Mutations in an antibody Fv against a bacterial DNA-binding protein

The target was a bacterial DNA-binding protein: MTKADVVNIIANATGLTKVETEAVVNGFISTIRDALKEGNGIEIRGFGTFKVREKRPRVARNPRTGEKVNIPNKFVPIFKPSKELKNLVDNQHKRL

The starting Fv, numbered sequentially along each chain, was: VH: QVQLQESGPGLVKPSQTLSLTCSFSGFSDPNSLYAEGWIRQPSGKGLEWLAYINFLDRKRYNPSLKSRLTISKDTSKNQVSLKITSVTAADTAVYFCARSELFVIKYWGQGTLVTVSS VL: DIQMTQSTSSLSASVGDRVTITCRASQRIGVQLAWYQQKPGKAVKLLIYYVSWLYSGVPSRFSGSGSGTDYTLTISSLQQEDFATYFCQQSLTGLSTFGQGTKLEIK

The two are predicted to dock like this:
Amino acid sequence: MTKADVVNIIANATGLTKVETEAVVNGFISTIRDALKEGNGIEIRGFGTFKVREKRPRVARNPRTGEKVNIPNKFVPIFKPSKELKNLVDNQHKRL
Amino acid sequence: QVQLQESGPGLVKPSQTLSLTCSFSGFSDPNSLYAEGWIRQPSGKGLEWLAYINFLDRKRYNPSLKSRLTISKDTSKNQVSLKITSVTAADTAVYFCARSELFVIKYWGQGTLVTVSS
Amino acid sequence: DIQMTQSTSSLSASVGDRVTITCRASQRIGVQLAWYQQKPGKAVKLLIYYVSWLYSGVPSRFSGSGSGTDYTLTISSLQQEDFATYFCQQSLTGLSTFGQGTKLEIK
């Protein structure tokens, strides 16, 4: 399933045009992308939170030479599912 | 508990108006992007959607029947009604109410038979 | 308007058989295809939506596949309760349409 499919589904469900629907969907995606780029979070109640996580810098050793190698910090985008979403998924799969 | 209950006349004379009502209960998600409406099936034939009202109160009608169809909603009673004017024997069918979410029909009523006969 | 064609109106099979039911669209419909089961005197049931997504509570012996214009419903091991009429439906355009149905009968 692609973004284009999602746009068509929502357009049909709402009665909006495909052009209007695509603009709204793209706006939602762009808002999340820009928030994460700037280090901000977006909470969607009942669904989850988009945020940035820092992986701490660490020192490792080159296994061949024994020399110290500095591994710098890294910033990664994450999605933290809400409790409601986690329970929904877990309950549905346990019924199988 | 999701429930869909059709109510209709059973028998209608030609040229009269057929009126159908469906009660929808047990739905609580305000964000479901739903539509509620009517599908019919003549004896031994396929399924034909007639009309629906979506969660934004937008109405859609089957183009071949549009001039004879009126769909309406009573929000206080959670009811959706359909009127078909100037009925003929061709309107004899089982009438189902139905609810879609994200434009997928997830819930169907049991159906009510309507016979058009003198 | 998109027409949905189920070329087989009736199909005979035995319990335990693998059964496929086909549906063809008059133009490309992508993923907006669903399958329904109808038994006399009972409410119609959704089986599969978005081509291959199994609806909640539907047995795993049901599966869907296809793309473009050609779609199939498969029952991997037919059970007694699976004898029914099966309809496909497209919902890509605002004029949702159904196939004519395929009646699955006991052999």

All structures here were modeled, and the binding outcomes are predictions drawn from them rather than measurements.

In the first trial, the heavy-chain F103Y substitution reduced predicted affinity relative to the starting design, the initial reference. F103, in CDR-H3, lay against N12 and A13 on a target helix. The tyrosine could not be placed reliably, so a penalty for burying its hydroxyl is only a possible explanation.

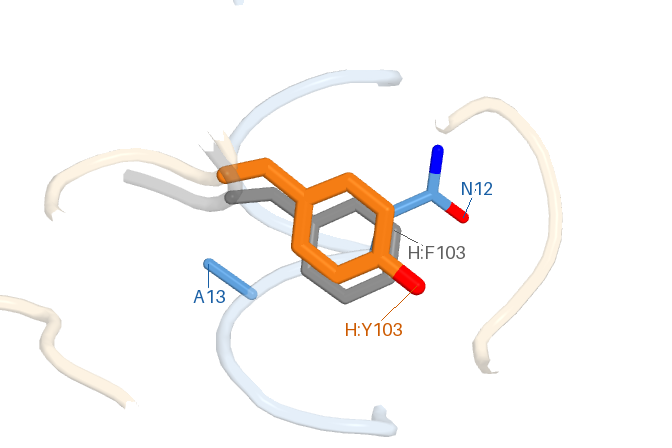
Heavy-chain F103Y beside target N12 and A13, with the old side chain gray, the new one orange and target residues blue. Throughout, dashed lines are the polar contacts of just the one model drawn; the discussion ignores those that don't recur across predictions.

With light-chain S91Y in place, the binder was predicted to fall far short of the reference. This CDR-L3 serine hydrogen-bonded to target N12 through its backbone. The tyrosine had no dependable modeled position; perhaps a ring is too bulky where the main chain approaches the target.

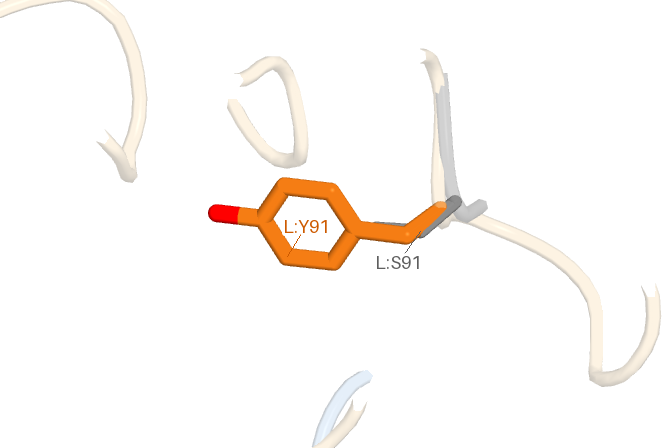
Light-chain S91Y, with the variant laid onto the reference pose.

Introducing heavy-chain L33Y + light-chain Y50S sharply lowered predicted affinity. L33 in CDR-H1 had grazed target A13, while Y50 in CDR-L2 had rested on target M1 and I9. Neither replacement was positioned with confidence. Crowding at the first site, lost hydrophobic packing at the second, or both could have been responsible.

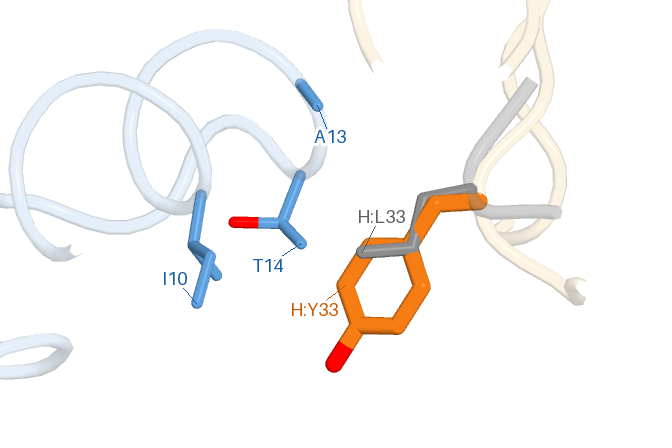
Heavy-chain L33Y with target I10, A13 and T14.

The light-chain L92M variant formed a tighter predicted complex and became the reference. The CDR-L3 methionine preserved leucine's packing against target N8 and its backbone hydrogen bond to N12, and added a backbone bond to N8. Light-chain Q32 also gained hydrogen bonds to both asparagines. Since none of the new bonds used the methionine side chain, the loop may simply have sat better against the helix.

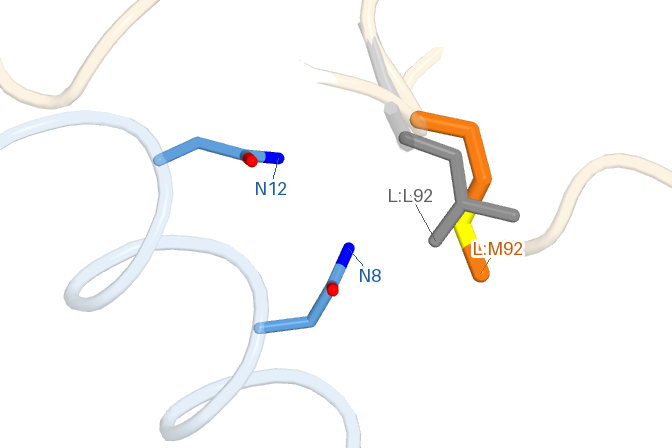
Light-chain L92M with target N8 and N12.

The heavy-chain L56K + light-chain S91G pair was about neutral for predicted affinity and was not kept. In CDR-H2, the lysine gave up a marginal contact with target T14, while the light-chain glycine retained the backbone bond to target N12. Heavy-chain L33 now packed against target T14, and light-chain Q32 lost its bond to target N8. Position 91 seemed to need smallness more than a hydroxyl.

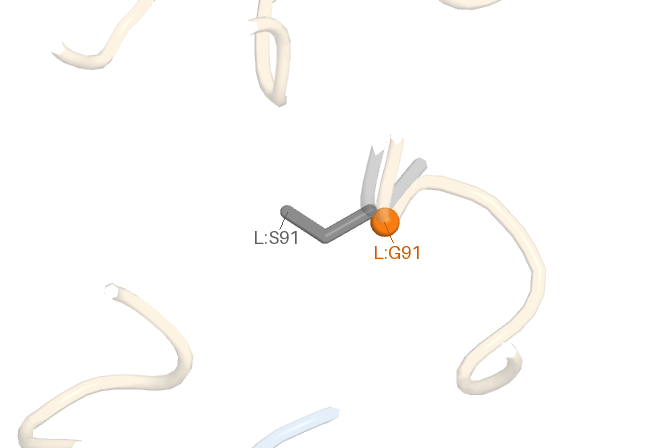
Close-up of light-chain S91G.

With heavy-chain F103M + light-chain M92Y, the binder was predicted to outbind the reference, and both mutations were carried forward. M103 covered target N12 and A13 as phenylalanine had. Y92 kept the backbone bonds and the packing against target N8, and reached target K18 with a new hydrogen bond, although light-chain Q32 lost its bond to target N12. Either the flexible methionine or the tyrosine might have supplied the gain.

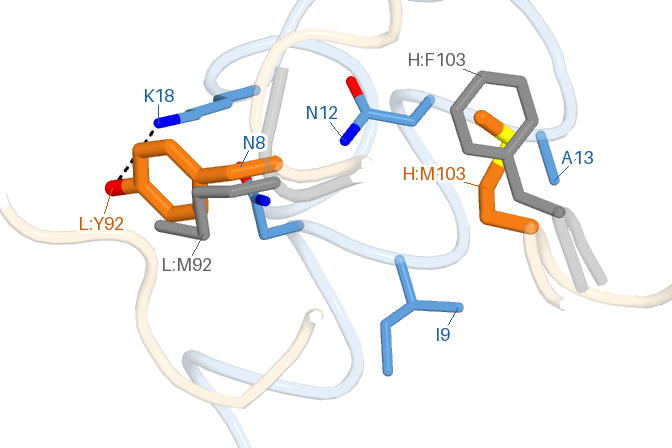
Light-chain M92Y + heavy-chain F103M with target N8, I9, N12, A13 and K18.

Introducing light-chain T93S left predicted affinity about where it was, and threonine stayed. Both residues only brushed target N12 from CDR-L3, suggesting that the methyl group contributed little.

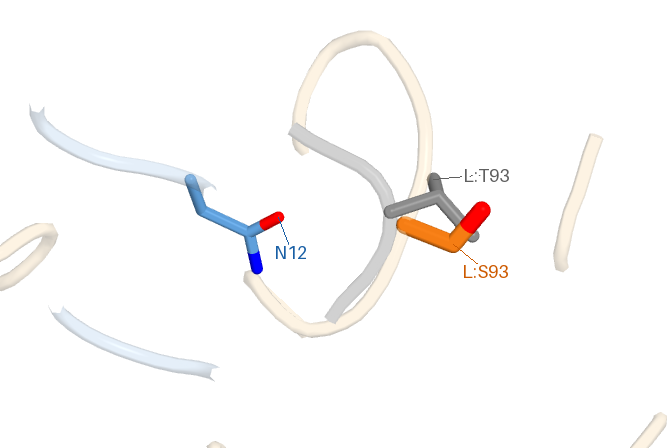
Light-chain T93S with target N12.

The heavy-chain L33K + Y52F variant was predicted to bind less tightly than the reference. L33 had skimmed target I10 and A13, and Y52 in CDR-H2 had skimmed target N12; neither replacement held a contact. The backbone bonds from light-chain S91 to target N12 and light-chain Y92 to target N8 also disappeared. New bonds to target N12 from heavy-chain R60 and light-chain Q32, and packing of heavy-chain L102 against target A13, apparently did not compensate.

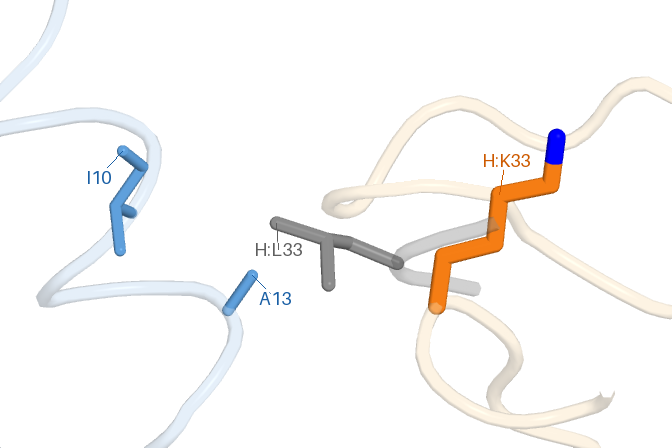
Heavy-chain L33K in the double mutant, with target I10 and A13.

The heavy-chain L33K substitution alone also reduced predicted affinity. The light contacts with target I10 and A13 were again lost, although the light-chain backbone bonds survived and light-chain Q32 regained its bond to target N12. Lysine was therefore costly by itself, probably because a charge is poorly accommodated beside these nonpolar side chains.

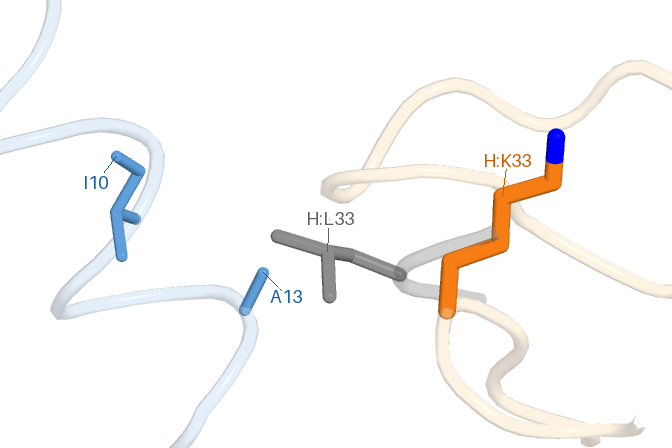
Heavy-chain L33K alone, with target I10 and A13.

With heavy-chain N31Y in place, the binder surpassed the reference in predicted affinity and replaced it. The CDR-H1 asparagine had made no persistent contact, whereas tyrosine hydrogen-bonded to the backbone of R45 in a target loop. Heavy-chain L33 also settled against target I10. The longer side chain presumably spanned a gap that asparagine could not.

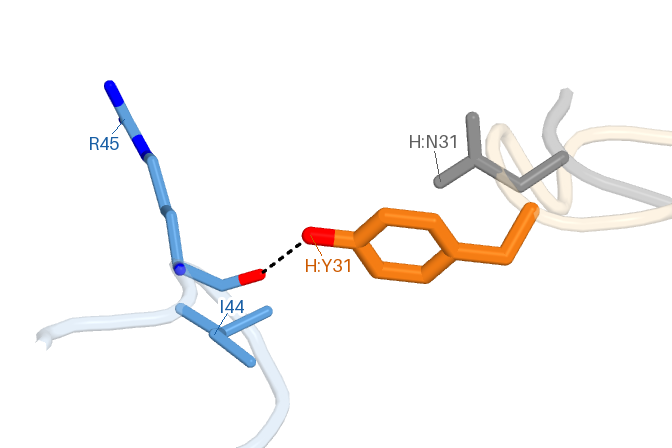
Heavy-chain N31Y with target I44 and R45.

Introducing light-chain Y92V roughly maintained predicted affinity, and tyrosine was retained. Valine lost the packing against target N8 and the bond to K18, but held the backbone bond to N12. Light-chain Q32 switched its hydrogen bond from target N8 to N12, and heavy-chain Y31 gained packing against target I44. Either these shifts compensated, or the lost contacts were worth little.

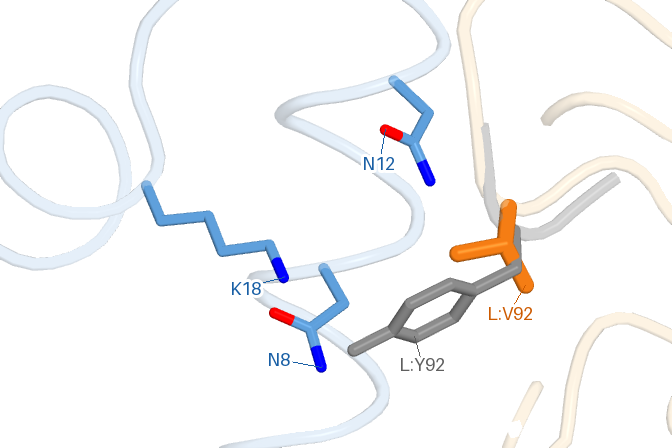
Light-chain Y92V with target N8, N12 and K18.

The light-chain I29V + T93D variant was predicted to bind more tightly and became the reference. Position 29 in CDR-L1 had no stable target contact with either residue, and D93 only grazed target N12, like threonine. Light-chain V31 gained packing against target M1, while light-chain Y92 lost its bond to target K18. These contacts did not clearly explain the gain, and neither mutation was tested alone.

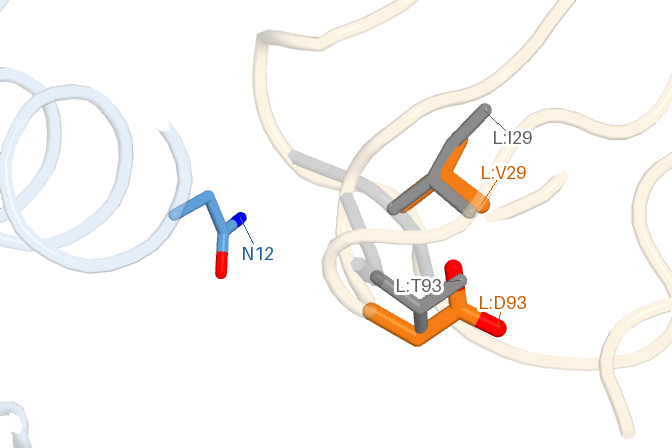
Light-chain I29V + T93D with target N12.

The light-chain V31I + W53R pair was essentially neutral for computed affinity and was set aside. In CDR-L1, isoleucine added target I9 to valine's contacts with M1 and D5. In CDR-L2, arginine scarcely reached target M1, where tryptophan had packed. A gain and a loss may have canceled, or both may have been unimportant.

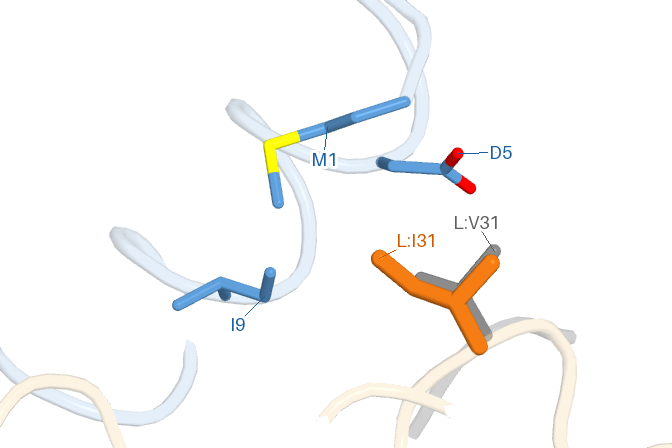
Light-chain V31I with target M1, D5 and I9.

With heavy-chain R58K + light-chain S56N, the binder was predicted to match the reference, which stayed unchanged. The CDR-H2 lysine still lay against target G15 but lacked arginine's hydrogen bond to its backbone. The CDR-L2 asparagine kept serine's bond to target Q92 and added packing there. Both mutations preserved the general chemistry, which may be why the pair was tolerated.

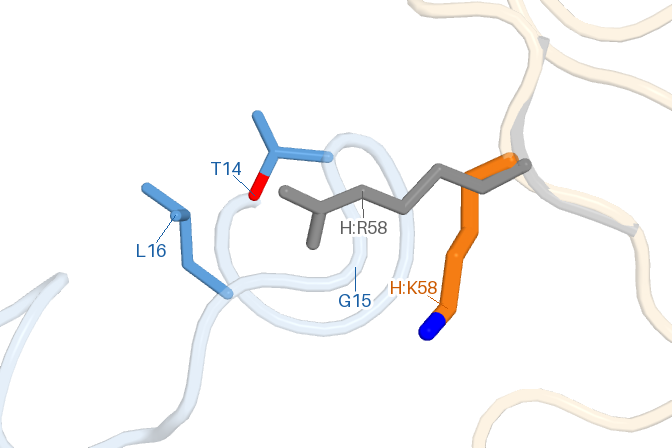
Heavy-chain R58K with target T14, G15 and L16.

Introducing light-chain Q32S kept predicted affinity about level, and the mutation was not adopted. The CDR-L1 glutamine had hydrogen-bonded to target N8 and packed against I9, whereas serine hardly reached either. Those contacts apparently mattered less than the structure suggested.

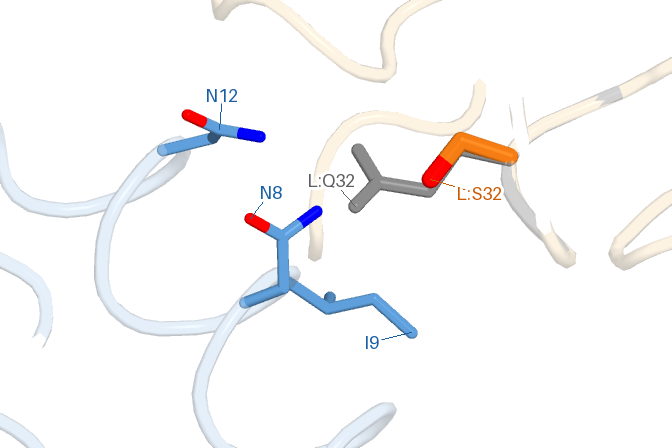
Light-chain Q32S with target N8, I9 and N12.

The heavy-chain L33W variant formed a far weaker predicted complex than the reference. Leucine had packed against target I10, but tryptophan lay against T14 instead, and a new backbone bond from light-chain G94 to target N12 did not rescue it. The indole was probably too large for leucine's site, consistent with the earlier trial that included tyrosine here.

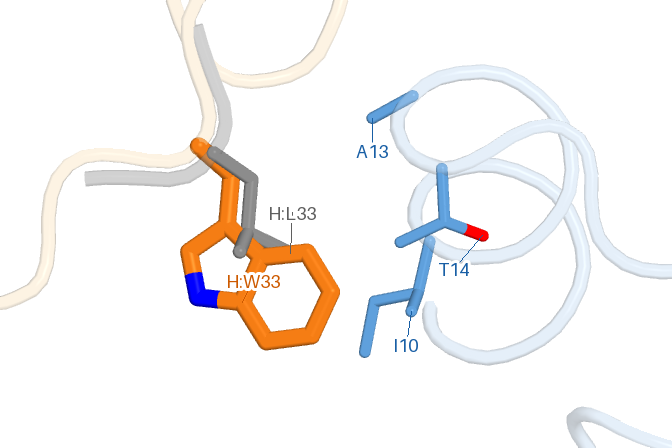
Heavy-chain L33W with target I10, A13 and T14.

The light-chain W53E substitution was about neutral for predicted affinity and was not carried forward. Glutamate made no lasting target contact, and light-chain V31 also let go of target M1. Together with the arginine variant, this suggested that tryptophan's packing against M1 was dispensable.

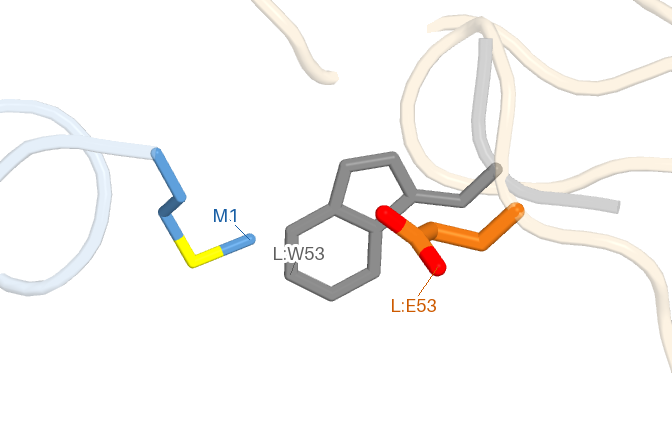
Light-chain W53E with target M1.

The best design overall carried heavy-chain N31Y + F103M and light-chain I29V + L92Y + T93D. It was predicted to bind far better than the start, with a confidently modeled interface. Its sequence was: VH: QVQLQESGPGLVKPSQTLSLTCSFSGFSDPYSLYAEGWIRQPSGKGLEWLAYINFLDRKRYNPSLKSRLTISKDTSKNQVSLKITSVTAADTAVYFCARSELMVIKYWGQGTLVTVSS VL: DIQMTQSTSSLSASVGDRVTITCRASQRVGVQLAWYQQKPGKAVKLLIYYVSWLYSGVPSRFSGSGSGTDYTLTISSLQQEDFATYFCQQSYDGLSTFGQGTKLEIK

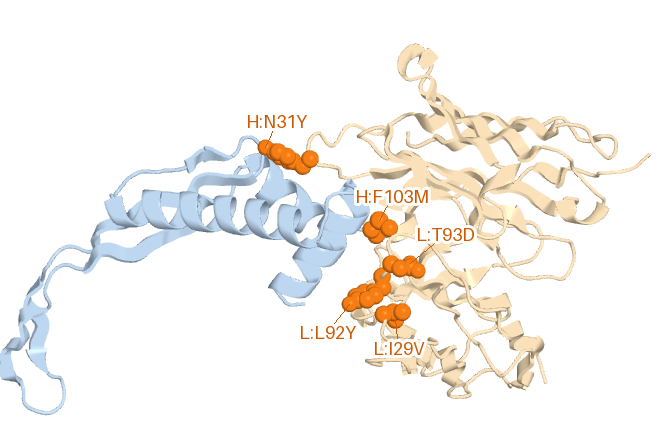
The final complex, with the target pale blue, the binder pale orange and side chains that differ from the start as orange spheres.

Overall, the predictions favored nonpolar packing along the target helix from D5 to T14, supported by hydrogen bonds involving the main chain. Heavy-chain L33 met target I10, heavy-chain L102 and light-chain Y50 met I9, and heavy-chain M103 covered N12 and A13. Heavy-chain N54 and F55 held the end of that helix, though neither they nor L102 were varied. The preferred heavy-chain side chains were a medium aliphatic one at 33, methionine or phenylalanine at 103, and a tyrosine at 31 long enough to reach the backbone of target R45. On the light chain, the backbones of 91 and 92 engaged target N12; 91 was best kept small, while 92 accepted varied side chains. Light-chain V29 and D93 were favored as a pair, and light-chain 32 and 53 were permissive. The predictions argued against lysine or a large aromatic at heavy-chain 33, and against tyrosine at heavy-chain 103 or light-chain 91.